# A minibinder against an E. coli glycosyltransferase

Our target is a glycosyltransferase from Escherichia coli, or possibly one domain of it. The site offers a strand to pair with, flanked by helices that side chains can rest against.

Here is the target: MCKAKVLAIIVTYNPEIIRLTECINSLAPQVERVILVDNGSNNSHLIKNIIINNLEIILLSENKGIAFAQNHGVTVSYTHLRAHETSRTESR

And here is our starting minibinder: SRFRALLEVIRRYQPMVLLIFYEDEPLIVFYDPDRGRFYVYDFDRGEVREFETIDDIAAYLEARFDD

The binder's first strand and adjoining loops make backbone hydrogen bonds with target K5, L7, I9 and V11, while its first helix lies along the target helix spanning R19 to Q30. Residues belong to the binder unless I assign them to the target. Every structure and outcome here is a model's prediction, untested by experiment.

## The first helix and the paired strand

We begin with A to T at position 5 and P to M at position 15. Together they are predicted to stabilize the complex. In the helix, T5 rests against target Q30, which alanine only grazed. In the loop, proline's faint contacts give way to methionine packing on target R19, L20 and C23. Fuller packing plausibly helps, though we cannot divide the credit. This variant becomes the current lead.

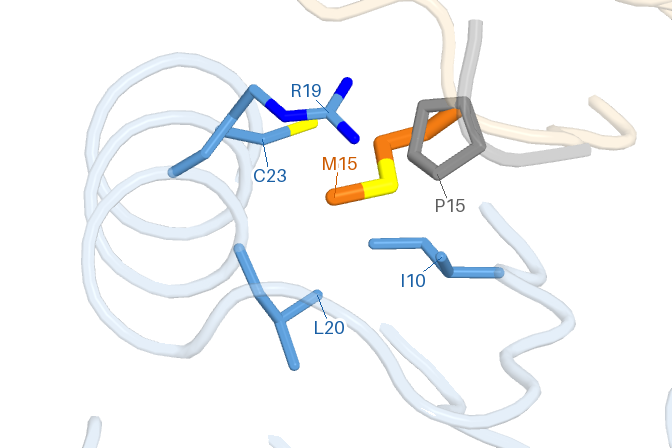
P to M at position 15, with the old side chain gray, the new one orange, and target I10, R19, L20 and C23 blue. Throughout, dashed lines are the polar contacts of just the one model drawn; the text follows the consensus of the predictions, so the two can differ.

Next, R to V at position 2 with V to S at position 17 is likely a setback. Valine cannot make arginine's hydrogen bonds to the backbone of target A4 and Q30. In the strand, S17 trades packing on target I10 for hydrogen bonds with target I9 and Q70. The binder shifts, and M15 replaces M16 as the backbone partner of target V11, so disturbed pairing may be the cost. We keep the lead.

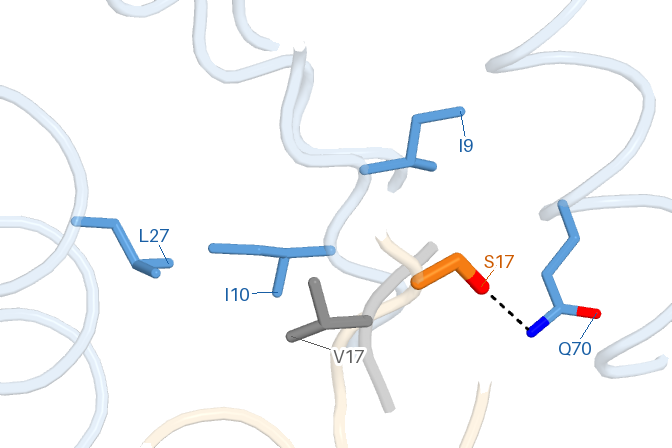
V to S at position 17, with target I9, I10, L27 and Q70.

For I to R at position 10 with L to F at position 18, predicted binding shows a large loss relative to the current lead. I10 brushed target L27, while L18 paired with target I9 and lay against target Q70. The variant cannot be placed reliably, so there are no new contacts to explain the loss.

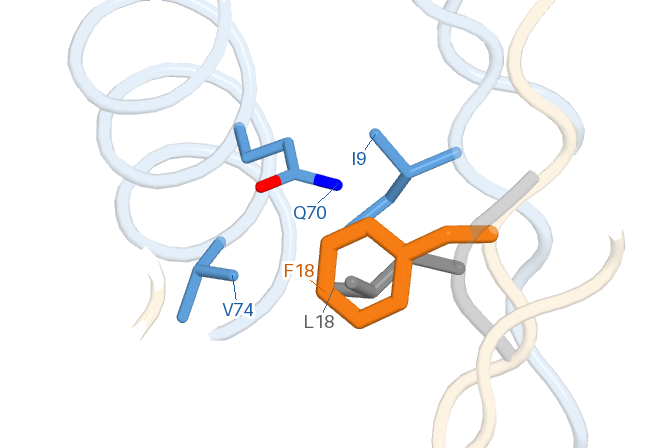
L to F at position 18, with target I9, Q70 and V74.

Now take L to R at position 6 and I to Y at position 10. These mutations are predicted to destabilize the complex greatly. Position 6 leaves target Q30 for target Q70, and Y10 reaches target V11, Y13 and I66, hydrogen bonding to target N39. The binder has moved, and V9 loses target S26 and L27. Apparently the new contacts cannot replace the helix's original seat.

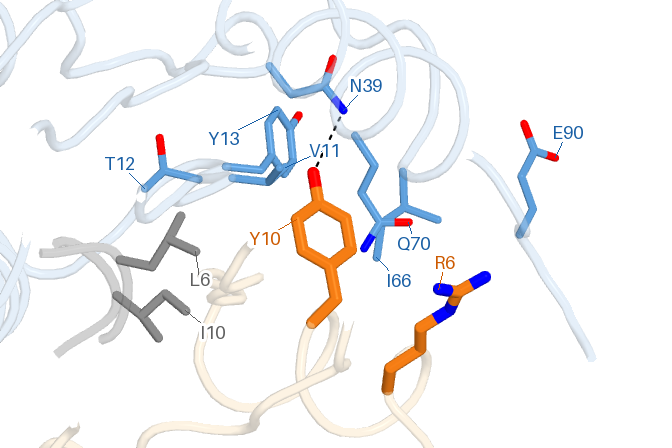
L to R at position 6 and I to Y at position 10 near target V11, Y13, N39, I66 and Q70, with the old binder laid onto the new pose.

L to P at position 6 with M to A at position 15 is likely a major setback. No dependable pose emerges. Proline may distort the helix where L6 met target Q30, and alanine is probably too short to cover target R19, L20 and C23 as methionine did.

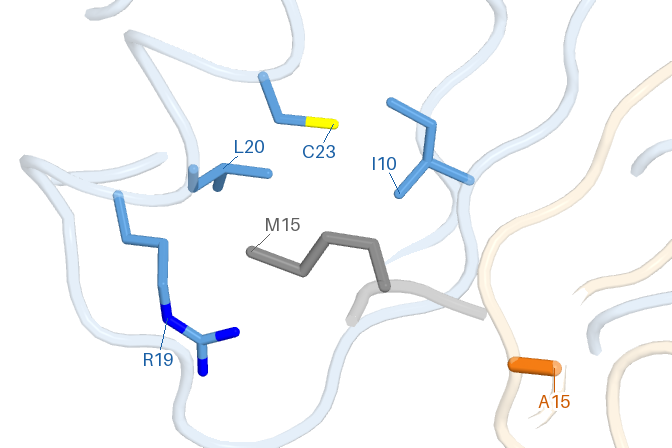
M to A at position 15, laid onto the earlier pose, with target I10, R19, L20 and C23.

## The strand and its flanking loops

With M to T at position 16 and Y to G at position 22, predicted binding is on a par with the current lead. T16 preserves the contacts with target V11 and I66. Glycine gives up tyrosine's packing on target K5, L7 and L81 but keeps the backbone bond to that lysine, suggesting the ring is dispensable. As with any tie, the lead stays.

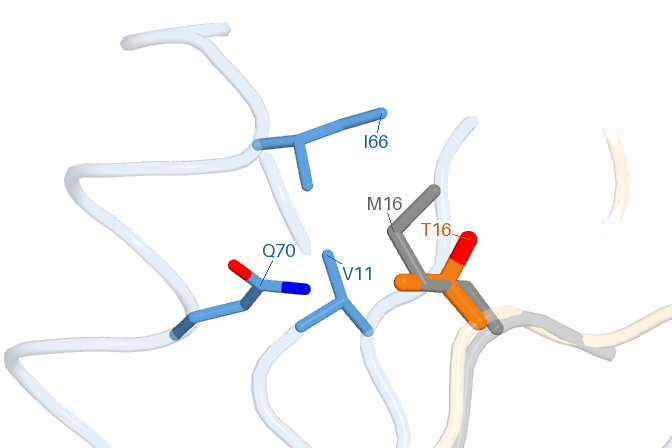
M to T at position 16, with target V11, I66 and Q70.

L to K at position 18 and E to F at position 25 leave the modelled complex about as stable as before. K18 keeps the backbone bond to target I9 and packs there instead of on target Q70, perhaps because lysine's long carbon stem can substitute for leucine. Loop position 25 makes no lasting contact either way.

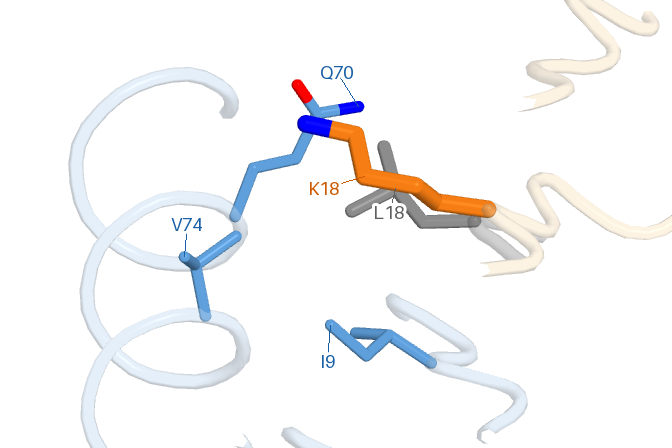
L to K at position 18, with target I9, Q70 and V74.

## The helix face and the outlying loops

What about L to E at position 6 with E to P at position 23? It is likely a large setback. Position 6 lets go of target Q30, position 23 lets go of target A4, and neither finds a steady partner. Every replacement of L6 has accompanied a large loss, which suggests leucine suits this surface, although it never changes alone.

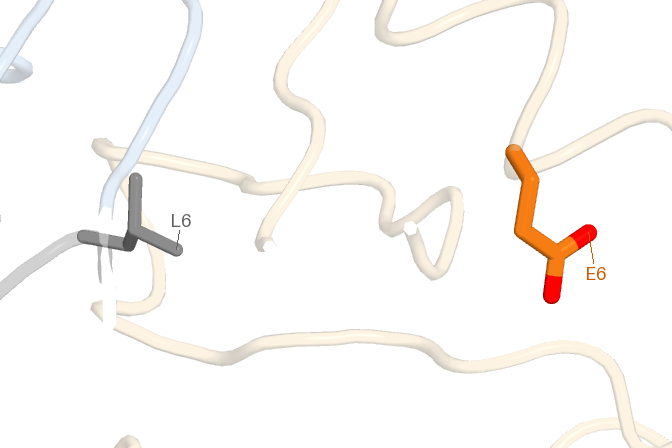
L to E at position 6, with the old binder laid onto the new pose and no target residue close enough to draw.

For F to H at position 3 with F to Y at position 43, computed binding falls far below the current lead. F3 lay against target C2, loop residue F43 had no steady target partner, and the variant has no trustworthy placement. Losing a hydrophobic contact at position 3 is one possible cause.

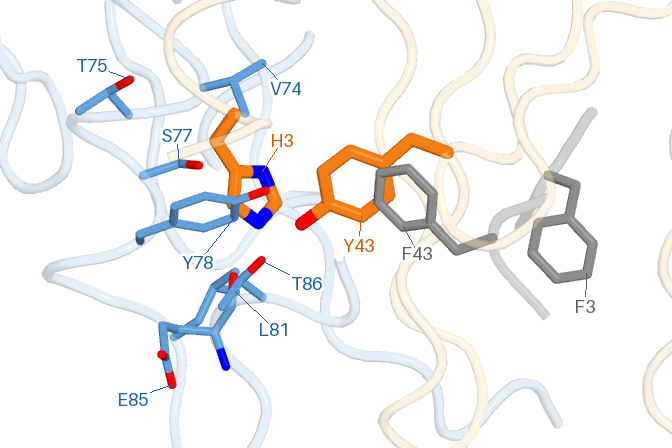
F to H at position 3 and F to Y at position 43, laid onto the earlier pose, with target residues including V74, S77, Y78 and L81.

I to A at position 10 and E to R at position 25 are expected to leave stability essentially unchanged. Neither new residue holds onto the target, while T5 gains a hydrogen bond to target Q30. Isoleucine's glancing contact with target L27 seems expendable.

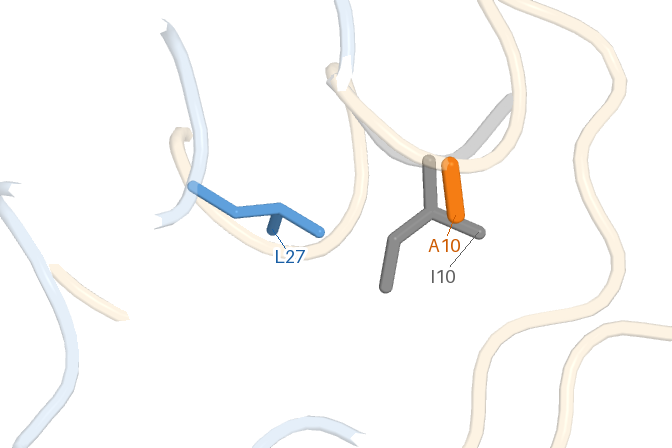
I to A at position 10, with target L27.

## The ends of the paired strand

Y to N at position 22 with F to H at position 43 is likely a wash. Asparagine, like glycine, sheds the ring's packing and retains the backbone bond to target K5. Position 43 still makes no steady contact, and its tolerance here points tentatively to position 3 in the earlier loss.

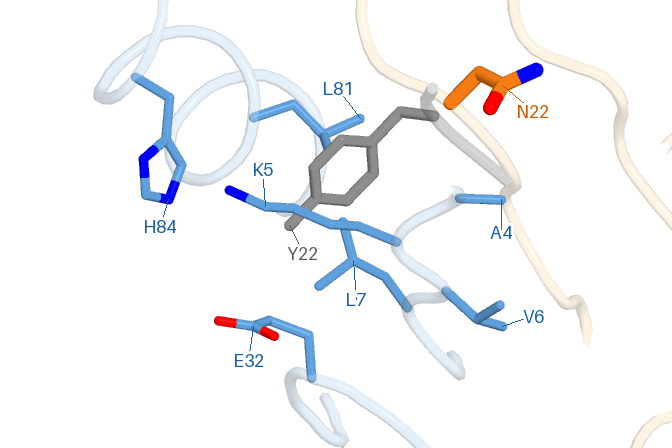
Y to N at position 22, with target residues including K5, L7 and L81.

With R to Q at position 2 and M to E at position 16, predicted binding roughly matches the current lead. Q2 drops the hydrogen bonds to target A4 and Q30, so these appear nonessential. E16 still pairs with target V11 and touches target I66, which may be why a charge is tolerated.

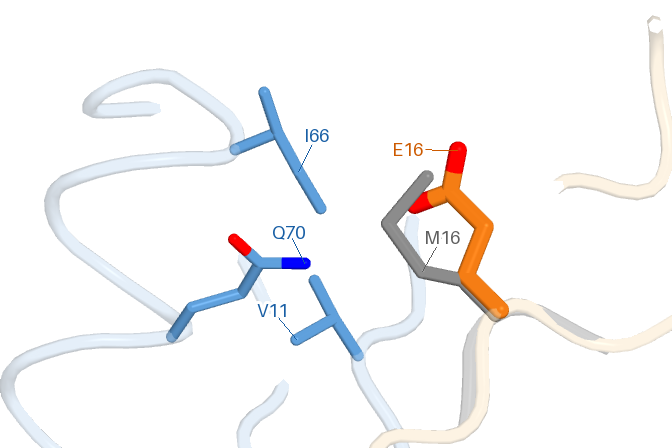
M to E at position 16, with target V11, I66 and Q70.

Now we combine Y to G at position 22 with E to R at position 25. The pair is predicted to stabilize the complex. G22 keeps only the backbone bond to target K5, R25 has no steady partner, and I20 gains packing on target Y78. That hydrophobic contact may help, but each mutation has already appeared in a tie, and the contacts do not fully explain the gain. Both enter the current lead.

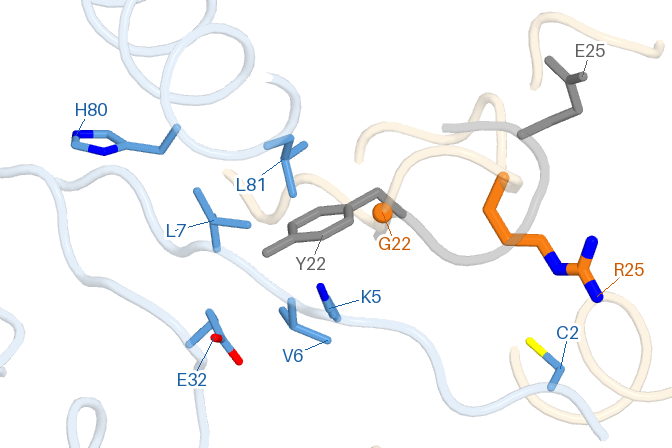
Y to G at position 22 and E to R at position 25, with target residues including K5, L7 and L81.

M to V at position 15 with M to Q at position 16 is likely a severe setback. The shorter valine keeps target C23 but loses target R19 and L20. Q16 retains the backbone bond to target V11 without packing on it, and I20 loses target Y78. Since glutamate at 16 was tolerated with similar contacts, I suspect the lost reach at 15.

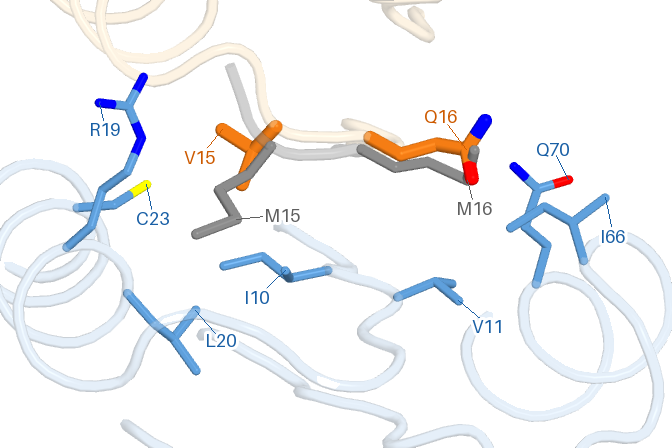
M to V at position 15 and M to Q at position 16, with target residues including V11, R19, L20, C23 and I66.

## The loops and the helix's seat

For E to D at position 23 with D to N at position 44, predicted binding drops far below the current lead. Position 23 exchanges faint contacts with target K5 and L81 for one with target C2, and position 44 stays unengaged. Yet the binder shifts: M15 loses target L20, and L6 and Y13 lose backbone hydrogen bonds to target Q30 and R19. Why such mild loop mutations do this is unclear.

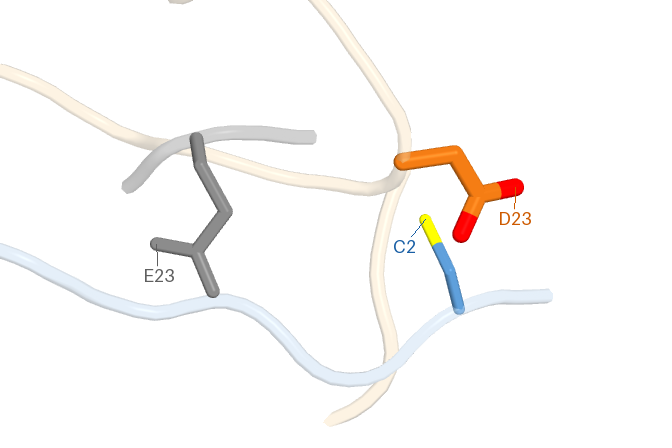
E to D at position 23 near target C2, with the old binder laid onto the new pose.

V to I at position 9 and M to Q at position 16 are predicted to destabilize the complex. Isoleucine meets target S26 and L27 as valine did, and Q16 again stops packing on target V11. The helix loses its backbone hydrogen bonds to target Q30 and R19, although E23 gains a salt bridge with target K5. Extra bulk may nudge the helix, but glutamine could also contribute.

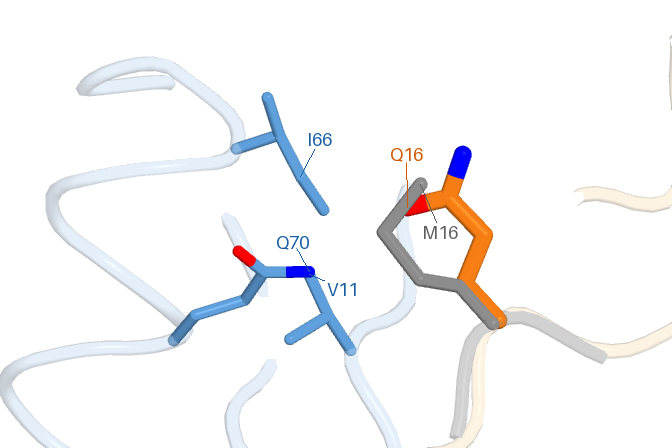
M to Q at position 16, with target V11, I66 and Q70.

## The whole interface

The best design carries T5, M15, G22 and R25. It is predicted to bind far better than the start, with a confidently modelled interface.

Here is its sequence: SRFRTLLEVIRRYQMMVLLIFGEDRPLIVFYDPDRGRFYVYDFDRGEVREFETIDDIAAYLEARFDD

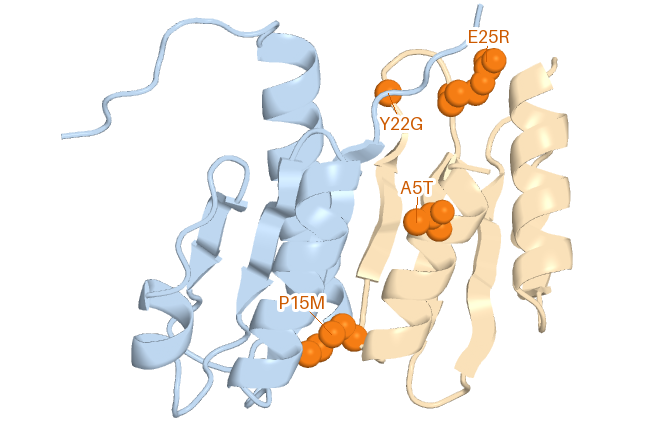
The final complex, with the target pale blue, the binder pale orange, and side chains that differ from the start as orange spheres.

So what does this target want? The predictions favor backbone pairing from positions 16, 18, 20 and 22 to target V11, I9, L7 and K5, supported by hydrophobic side chains at 19 to 21. Position 16 tolerates threonine or glutamate, 18 tolerates lysine, and 22 needs no side chain. Alongside, they favor a helix seated through L6, V9 and Y13, and a long, flexible, hydrophobic residue at 15.

Because the mutations come in pairs, the cautions are inferences. The predictions argue against charge or proline at 6, short side chains at 15, arginine or tyrosine at 10, and casual changes to F3 or E23. Above all, they favor keeping the helix seated and the strand in register.